# Designing a minibinder against a DUF4268 domain-containing protein

Target sequence: MADRQMDEWDIAHGGLRSLSSREIKAFWDSYLARRNDPRIRHGSLYSRWRHVADDLVVSLYLTNRSVGLFVRGQRGEGFATTLNRLSAFEPGLGQALGVSLRGEYKLCYLHDHPVAMMDPANWSAAHVWLERQEEHFSKTLADIVVGA

Starting binder: SILKLAKKLAKESPVDKSTKKEQEDIVKAIAENPDKKKKYGKGFALFVGDDFADNDKVQKLVTELLNEVDA

Structure prediction before any mutation:
């Protein structure tokens, strides 16, 4: 009886609490230790940036309810500039990445995965998902956009 | 109006053209508008939060916004 404490809403929303700054940092510290790749640098509190080039970045992020990534330019570059640059490689780049250039929320190649991040038992799987997607995105961008 | 400014700053380079107070006010304005928060809050937070990484108040506000809207 006590084992069934959460309803579907609570499960879908990670038990309704917010991750602390310490928990967010712990997740990323573990990810960075796992990846051990100097091209992955600080983005923000909730994100880390894998640089494909100085001006081309895969931004990896987390929320309470997801991990994900999207493509952006360097700090200060506007969305429209990045979109115009990446448009030159369509439709091949979108097909290779498996996501649409113009995703929801006006971010380039936004791709995310539902994860109840409030449960640290999920972090290993989230790390694996992020690692696989980051490697896929970074290699594809390097080959198609930078190699062109 | 504040939403219009936020959209304009996302098209231009907001880091070079805003004070820390303006950055905080823009994020608060989005977070306080239920319709815009639900529609645009995730994309705004992800993009602008990365750009304002050196503003600790914005980082806290954006993290709270992301946790609220990413359901």
């Amino acid at each position: 009886m006590a084992d069934r404490q959460m309803d579907e809403w609570d499960i879908a929303h990670g038990g309704l609490r917010s991750l602390s700054s310490r928990e967010i940092k712990a997740f990323w510290d573990s990810y960075l230790a796992r990846r051990n790749d100097p091209r992955i640098r600080h983005g923000s509190l909730y994100s880390r940036w894998r640089h494909v080039a100085d001006d081309l970045v895969v931004s990896l992020y987390l929320t309470n309810r997801s991990v994900g990534l999207f493509v952006r330019g360097q700090r200060g570059e506007g969305f429209a500039t990045t979109l115009n640059r990446l448009s030159a490689f369509e439709p091949g780049l979108g097909q290779a990445l498996g996501v649409s250039l113009r995703g929801e929320y006006k971010l380039c190649y936004l791709h995310d995965h539902p994860v109840a991040m409030m449960d640290p038992a999920n972090w290993s799987a989230a790390h694996v998902w992020l690692e696989r997607q980051e490697e896929h995105f970074s290699k594809t961008l390097a080959d198609i956009v930078v190699g062109a | 109006s504040i939403l219009k400014l936020a959209k304009k700053l996302a098209k231009e380079s907001p880091v070079d053209k805003s004070t820390k107070k303006e950055q905080e006010d823009i994020v608060k304005a989005i977070a306080e508008n239920p319709d815009k928060k639900k529609k645009y809050g995730k994309g705004f937070a992800l993009f602008v939060g990365d750009d304002f990484a050196d503003n600790d108040k914005v980082q806290k506000l954006v993290t709270e916004l992301l946790n609220e809207v990413d359901a």

All structures and binding outcomes here were predicted by a model that scores the interface, and none was measured.

## Design 1: Lys42→Ile + Asp70→Glu

Binder Lys42, in helix 3, lay against target Tyr61 and Tyr105 and formed a salt bridge with Asp112. Binder Asp70, in helix 4, hydrogen-bonded to target Thr63 and Ser66, close to that same aspartate.

Predicted affinity increased greatly, and this became the current lead. Glu70 kept the bond to target Thr63 and added bonds to the backbone of Asn64 and Arg65, while Ile42 only grazed the target. The binder also shifted, bringing its Glu22 against target Gly78 and Phe79. The longer glutamate probably reached the loop backbone while easing repulsion from Asp112, although either substitution could have contributed.

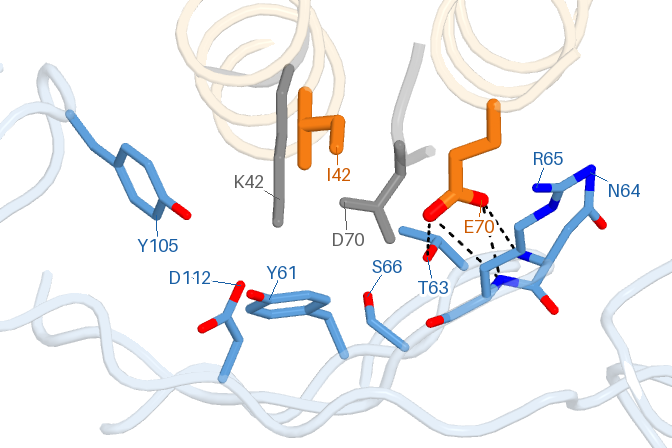
Lys42→Ile + Asp70→Glu, with old side chains gray, new ones orange, and target residues, including Tyr61, Thr63, Asn64, Arg65 and Asp112, blue. Here and below, any dashes link polar atoms that lie close in one sampled model; some don't hold up in repeat predictions, and the text doesn't count them.

## Design 2: Ser18→Thr + Tyr40→Leu

Binder Ser18, in helix 2, had no stable contact, while Tyr40, in helix 3, rested on target Tyr105 and Lys106.

Predicted binding was essentially unchanged, so the current lead stayed. Thr18 remained out of contact, and Leu40 kept only target Tyr105. Binder Lys39 gained a salt bridge to target Asp112. An aromatic ring at position 40 appeared dispensable.

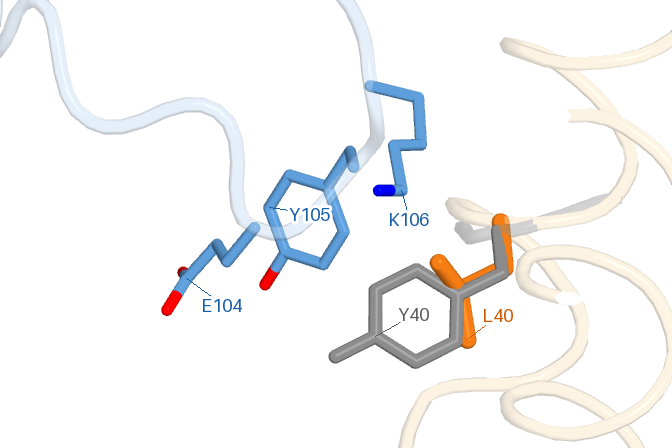
Tyr40→Leu beside target Glu104, Tyr105 and Lys106.

## Design 3: Lys39→Ser + Leu46→Lys + Glu70→Leu

In helix 3, binder Lys39 touched target Tyr105 and Leu46 touched target Tyr61. Glu70 held the target's Thr63–Arg65 segment.

Predicted affinity decreased sharply. Ser39 hydrogen-bonded to target Glu104 and Lys46 to target Tyr61, but Leu70 kept only its backbone bond to target Arg65. Likely costs were the missing carboxylate and a charge placed against the target's Tyr61 and Phe70 rings.

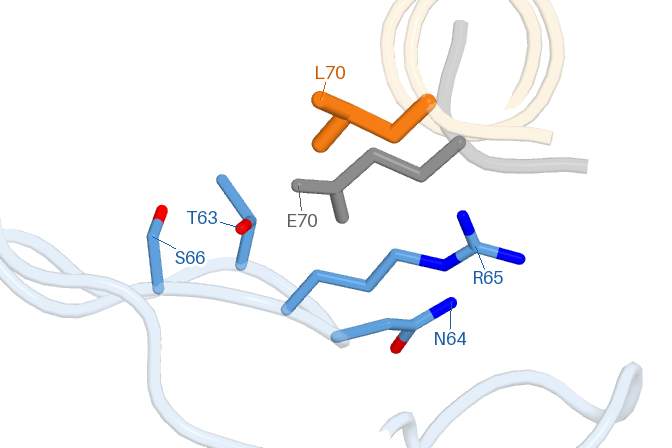
Glu70→Leu with target Thr63, Asn64, Arg65 and Ser66.

## Design 4: Ser1→Gly + Tyr40→Leu + Asp56→Glu

Binder Ser1, at the N-terminus, and Asp56, in helix 4, made no lasting contact. Tyr40 lay against target Tyr105 and Lys106.

The design scored about level with the current lead and was not adopted. Gly1 and Glu56 found no partners, and Leu40 again kept target Tyr105, suggesting that the contact with Lys106 mattered little.

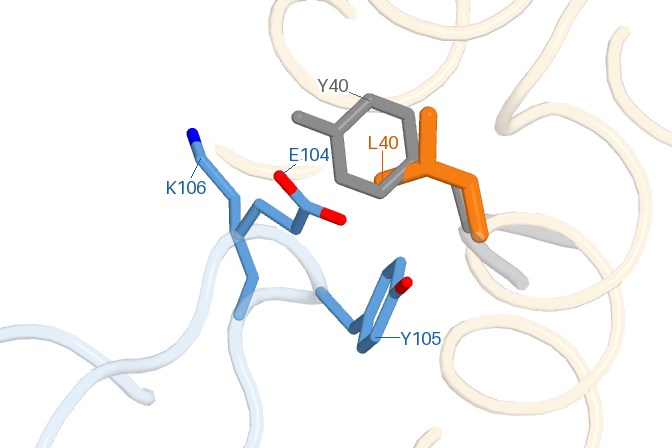
Tyr40→Leu near the target's Glu104, Tyr105 and Lys106.

## Design 5: Lys39→Glu + Leu66→Phe + Glu70→Asn

Binder Lys39 contacted target Tyr105, and Leu66, in helix 4, leaned on target Tyr46. Glu70 bonded to the target's Thr63–Arg65 segment.

Predicted binding was greatly reduced. Glu39 only brushed the target, while Phe66 met target Tyr46 and Thr63. Asn70 bonded to Thr63 alone, perhaps being too short to reach the loop backbone. The binder also moved, and its Glu22 lost target Gly78 and Phe79.

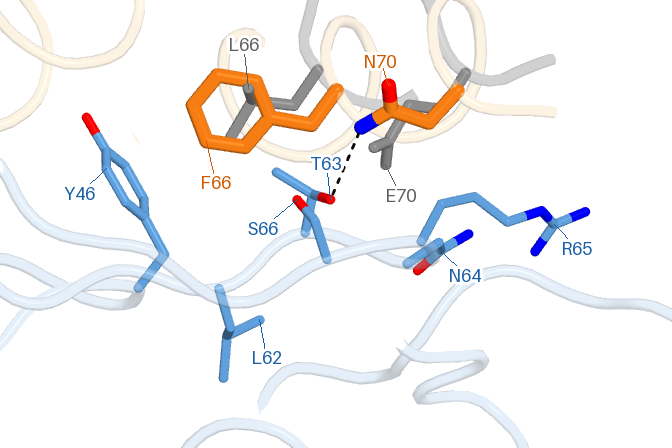
Leu66→Phe + Glu70→Asn with target Tyr46, Thr63, Asn64 and Arg65.

## Design 6: Asp50→Asn + Ala71→Ile

Binder Asp50, in helix 3, hydrogen-bonded to Ser47, Trp49 and Ser59 on the target's strands and formed a salt bridge with its Arg72. The binder's terminal Ala71 had no regular partner.

This pair was far inferior by the score, and the binder could not be placed reliably. Asparagine removes the charge and turns an accepting oxygen into a donor group, which plausibly disrupted that polar network. A contribution from Ile71 could not be excluded.

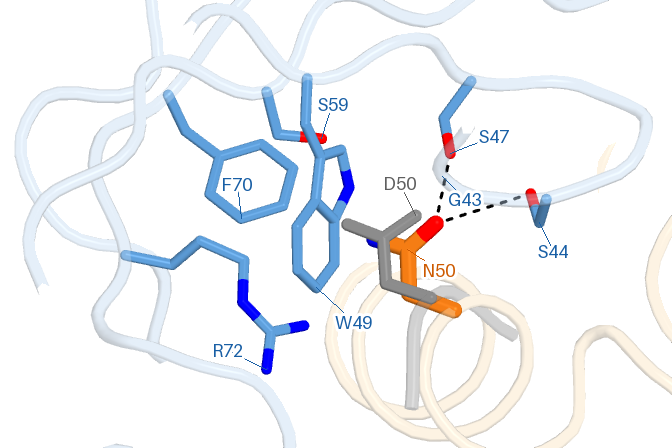
Asp50→Asn among target Ser47, Trp49, Ser59 and Arg72.

## Design 7: Phe47→Tyr + Asp51→Glu + Glu70→Gln

In helix 3, binder Phe47 lay against target Arg72 and Leu107, its backbone bonding to the arginine. Asp51 paired with that arginine and bonded to the target's Gly76 backbone. Glu70 engaged target Thr63–Arg65.

Predicted affinity decreased. Tyr47 left Arg72 for target Tyr105 and Lys106, whereas Glu51 and Gln70 preserved most of their contacts. The added hydroxyl may have displaced the ring, though a shift of the whole binder also disengaged its Glu22.

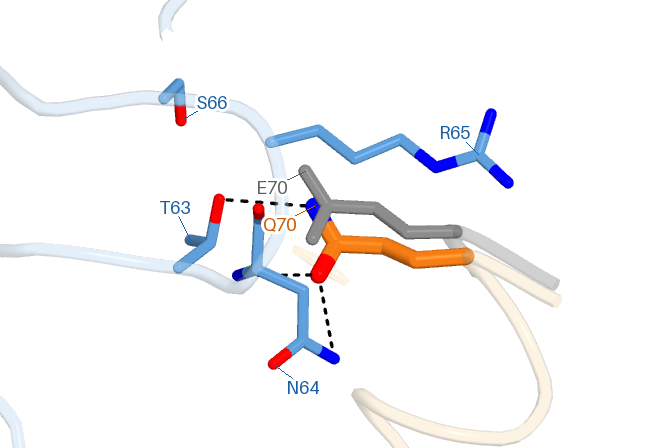
Glu70→Gln beside target Thr63, Asn64 and Arg65.

## Design 8: Ala29→Val + Gly49→Ala

Binder Ala29, in helix 2, skimmed target Lys106, and Gly49, in helix 3, scarcely reached target Ser44.

There was no appreciable change in predicted binding, and the current lead was kept. Val29 had no stable contact and Ala49 still only grazed Ser44. Both positions seemed peripheral enough to accept a little bulk.

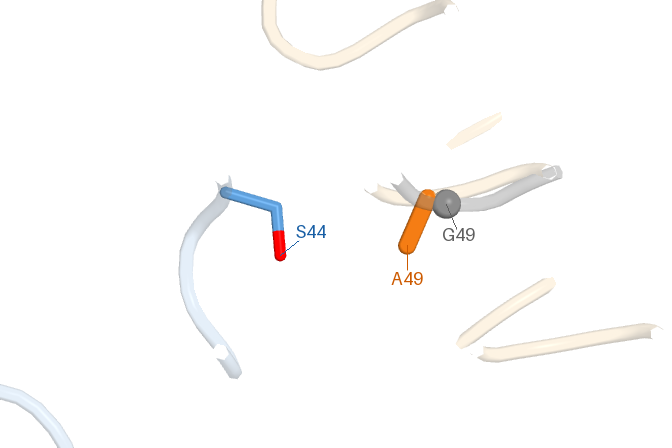
Gly49→Ala next to target Ser44.

## Design 9: Tyr40→Phe + Ile42→Lys + Leu46→Phe

Binder Tyr40 touched target Tyr105 and Lys106, Ile42 brushed target Thr63, and Leu46 sat against target Tyr61.

A large decrease in predicted affinity followed. Phe40 moved to target Glu104, Lys42 recovered its salt bridge with target Asp112, and Phe46 met target Tyr46, Tyr61, Thr63 and Phe70. However, binder Phe47 lost its hold on target Arg72. The bulkier neighbor may have gained contacts at the expense of a more valuable one.

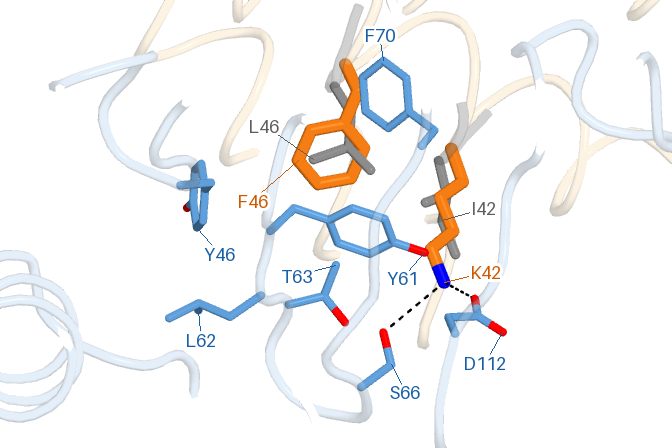
Ile42→Lys + Leu46→Phe with target Tyr46, Tyr61, Phe70 and Asp112.

## Design 10: Glu70→Asn + Ala71→Asp

Binder Glu70 bonded to target Thr63 and the adjoining backbone, while Ala71 had no steady partner.

The result was inferior by the score. Asn70 merely rested on target Arg65, and Asp71 stayed free. The binder shifted, trading its Glu22 contacts for backbone bonds from its Ala10 and Ser13 to target Ala80 and Gly76, respectively. The hydrogen bonds lost at position 70 were the likeliest cause.

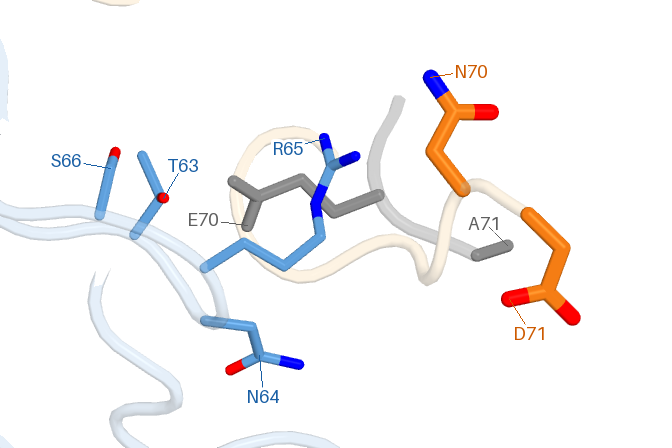
Glu70→Asn + Ala71→Asp near target Thr63, Asn64 and Arg65.

## Design 11: Lys39→Ala + Ala53→Val + Leu66→Arg

Binder Lys39 touched target Tyr105, Ala53 met target Ser44 from the loop after helix 3, and Leu66 lay on target Tyr46.

Predicted binding was severely reduced, and no dependable arrangement emerged, so contacts could not explain it. Putting a charge in place of leucine's hydrophobic packing was one possible cause.

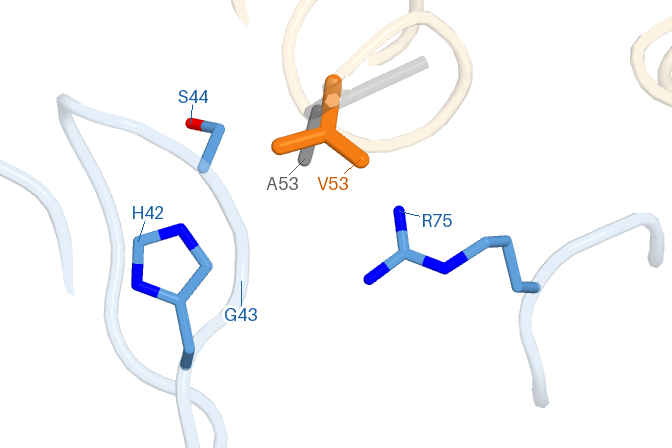
Ala53→Val with target His42, Gly43, Ser44 and Arg75.

## Design 12: Ala29→Leu + Lys39→Tyr + Glu70→Lys

Binder Ala29 grazed target Lys106, Lys39 contacted target Tyr105, and Glu70 held target Thr63–Arg65.

Predicted affinity decreased steeply. Leu29 and Tyr39 made no lasting contact, and Lys70 hardly reached target Arg65. A lysine side chain cannot accept the hydrogen bonds that glutamate did, which probably accounted for part of the loss.

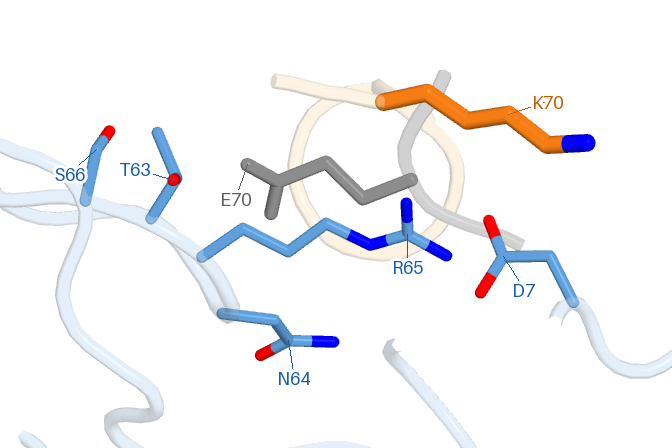
Glu70→Lys alongside target Thr63, Asn64 and Arg65.

## Design 13: Phe47→Ile + Asp51→Ser

Binder Phe47 and Asp51 both engaged target Arg72, and also contacted its Leu107 and Gly76, respectively.

By the score, this design was far inferior. Ile47 retained only Leu107, Ser51 lost contact, and the binder's Glu22 came away as the complex shifted. Removing both ring and charge from around Arg72 likely loosened this region.

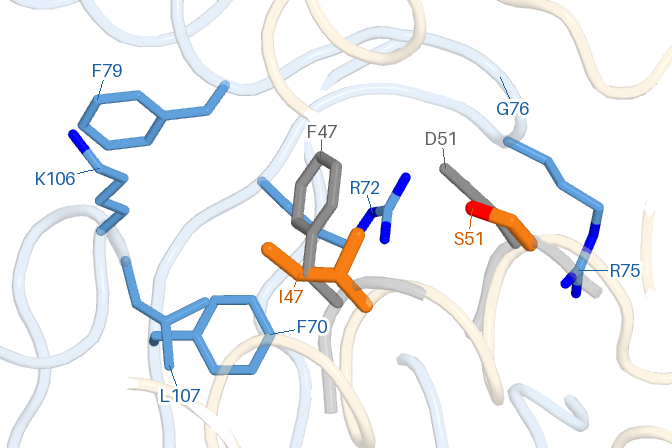
Phe47→Ile + Asp51→Ser with target Arg72, Gly76 and Leu107.

## Design 14: Ser18→Thr + Thr19→Ile + Ala53→Pro

In helix 2, binder Ser18 had no stable partner and Thr19 just reached target Gly76. Ala53 rested on target Ser44.

Predicted binding improved, and all three substitutions entered the current lead. Ile19 settled against target Gly78, and Pro53 touched target Arg75 as well as Ser44. Added packing and a stiffer loop may both have helped. Thr18, still out of contact as in design 2, probably contributed little.

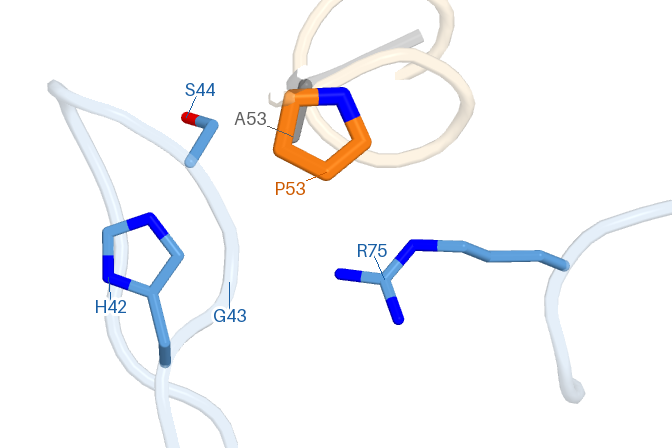
Ala53→Pro beside target His42, Gly43, Ser44 and Arg75.

## Design 15: Leu46→Phe + Glu70→Leu

Binder Leu46 still touched target Tyr61, and Glu70 still bonded to target Thr63–Arg65.

Against the updated lead, predicted binding was much reduced. Phe46 added target Tyr46 and Phe70, but Leu70 only leaned on target Thr63, and binder Lys39 lost a salt bridge to target Glu104. Extra aromatic contact apparently could not offset the missing polar bonds.

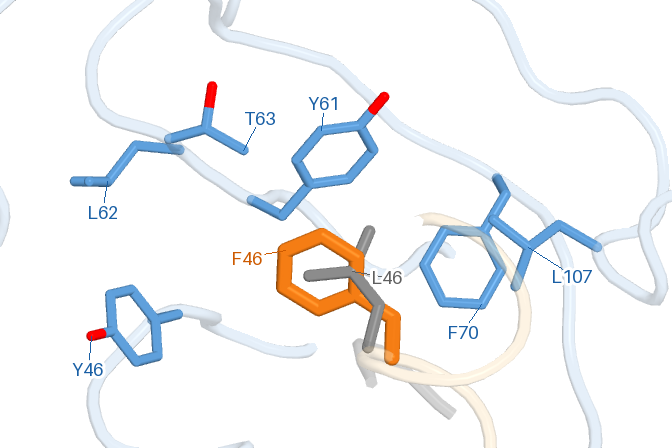
Leu46→Phe among target Tyr46, Tyr61 and Phe70.

## Design 16: Ile19→Arg + Leu46→Ser

Binder Ile19 lay against target Gly78, and Leu46 against target Tyr61.

Predicted affinity decreased. Arg19 kept Gly78 and bonded to the target's Gly76 backbone, while Ser46 touched target Phe70 instead of Tyr61. A small polar residue probably suited this aromatic patch less well, although the two effects were not separated.

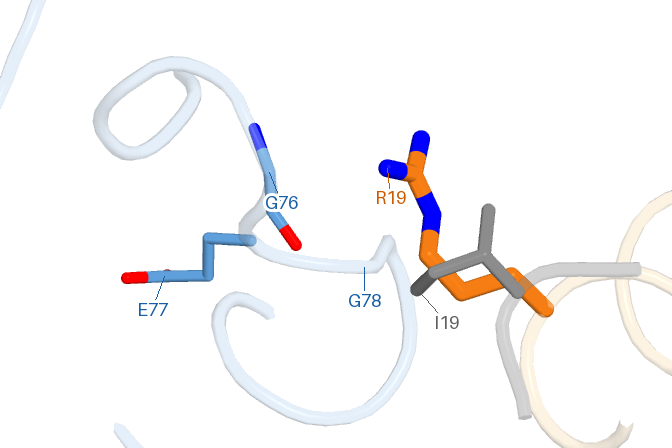
Ile19→Arg with target Gly76, Glu77 and Gly78.

## The final design and what the target favored

The best overall was design 14, carrying Ser18→Thr + Thr19→Ile + Lys42→Ile + Ala53→Pro + Asp70→Glu. It was far superior to the start by the score, with a confidently predicted interface.

Final binder: SILKLAKKLAKESPVDKTIKKEQEDIVKAIAENPDKKKKYGIGFALFVGDDFPDNDKVQKLVTELLNEVEA

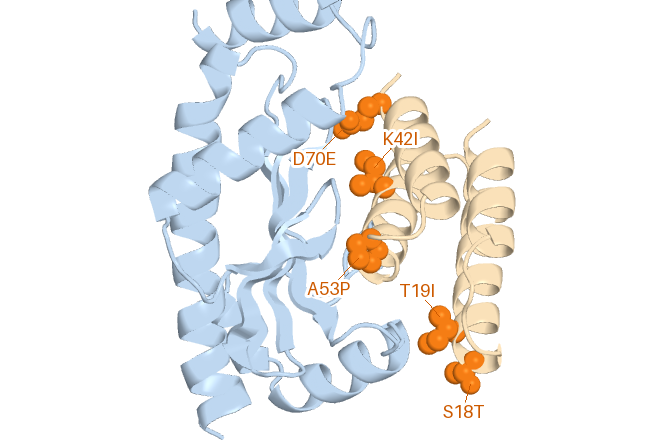
The final complex, with the target pale blue, the binder pale orange and side chains differing from the start as orange spheres.

The predictions favored two acidic anchors on the binder. Asp50 fitted among target Ser47, Trp49, Ser59 and Arg72, supported by binder Phe47 and Asp51. Glu70 had the reach and charge for target Thr63 and the Asn64–Arg65 backbone. Every design replacing one of these binder residues fared worse, though none was changed alone.

Around them, the predictions favored moderately sized nonpolar side chains: Leu46 on target Tyr61, Leu66 on target Tyr46, Ile19 on target Gly78, and Pro53 by target Ser44 and Arg75. Binder Lys39 and Ile42 seemed worth keeping, on less direct evidence, while positions 1, 18, 29, 40, 49 and 56 tolerated modest changes. The results argued against neutralizing either anchor, stripping contacts from target Arg72, or putting a charged, small polar or aromatic residue at binder position 46, even when it added contacts.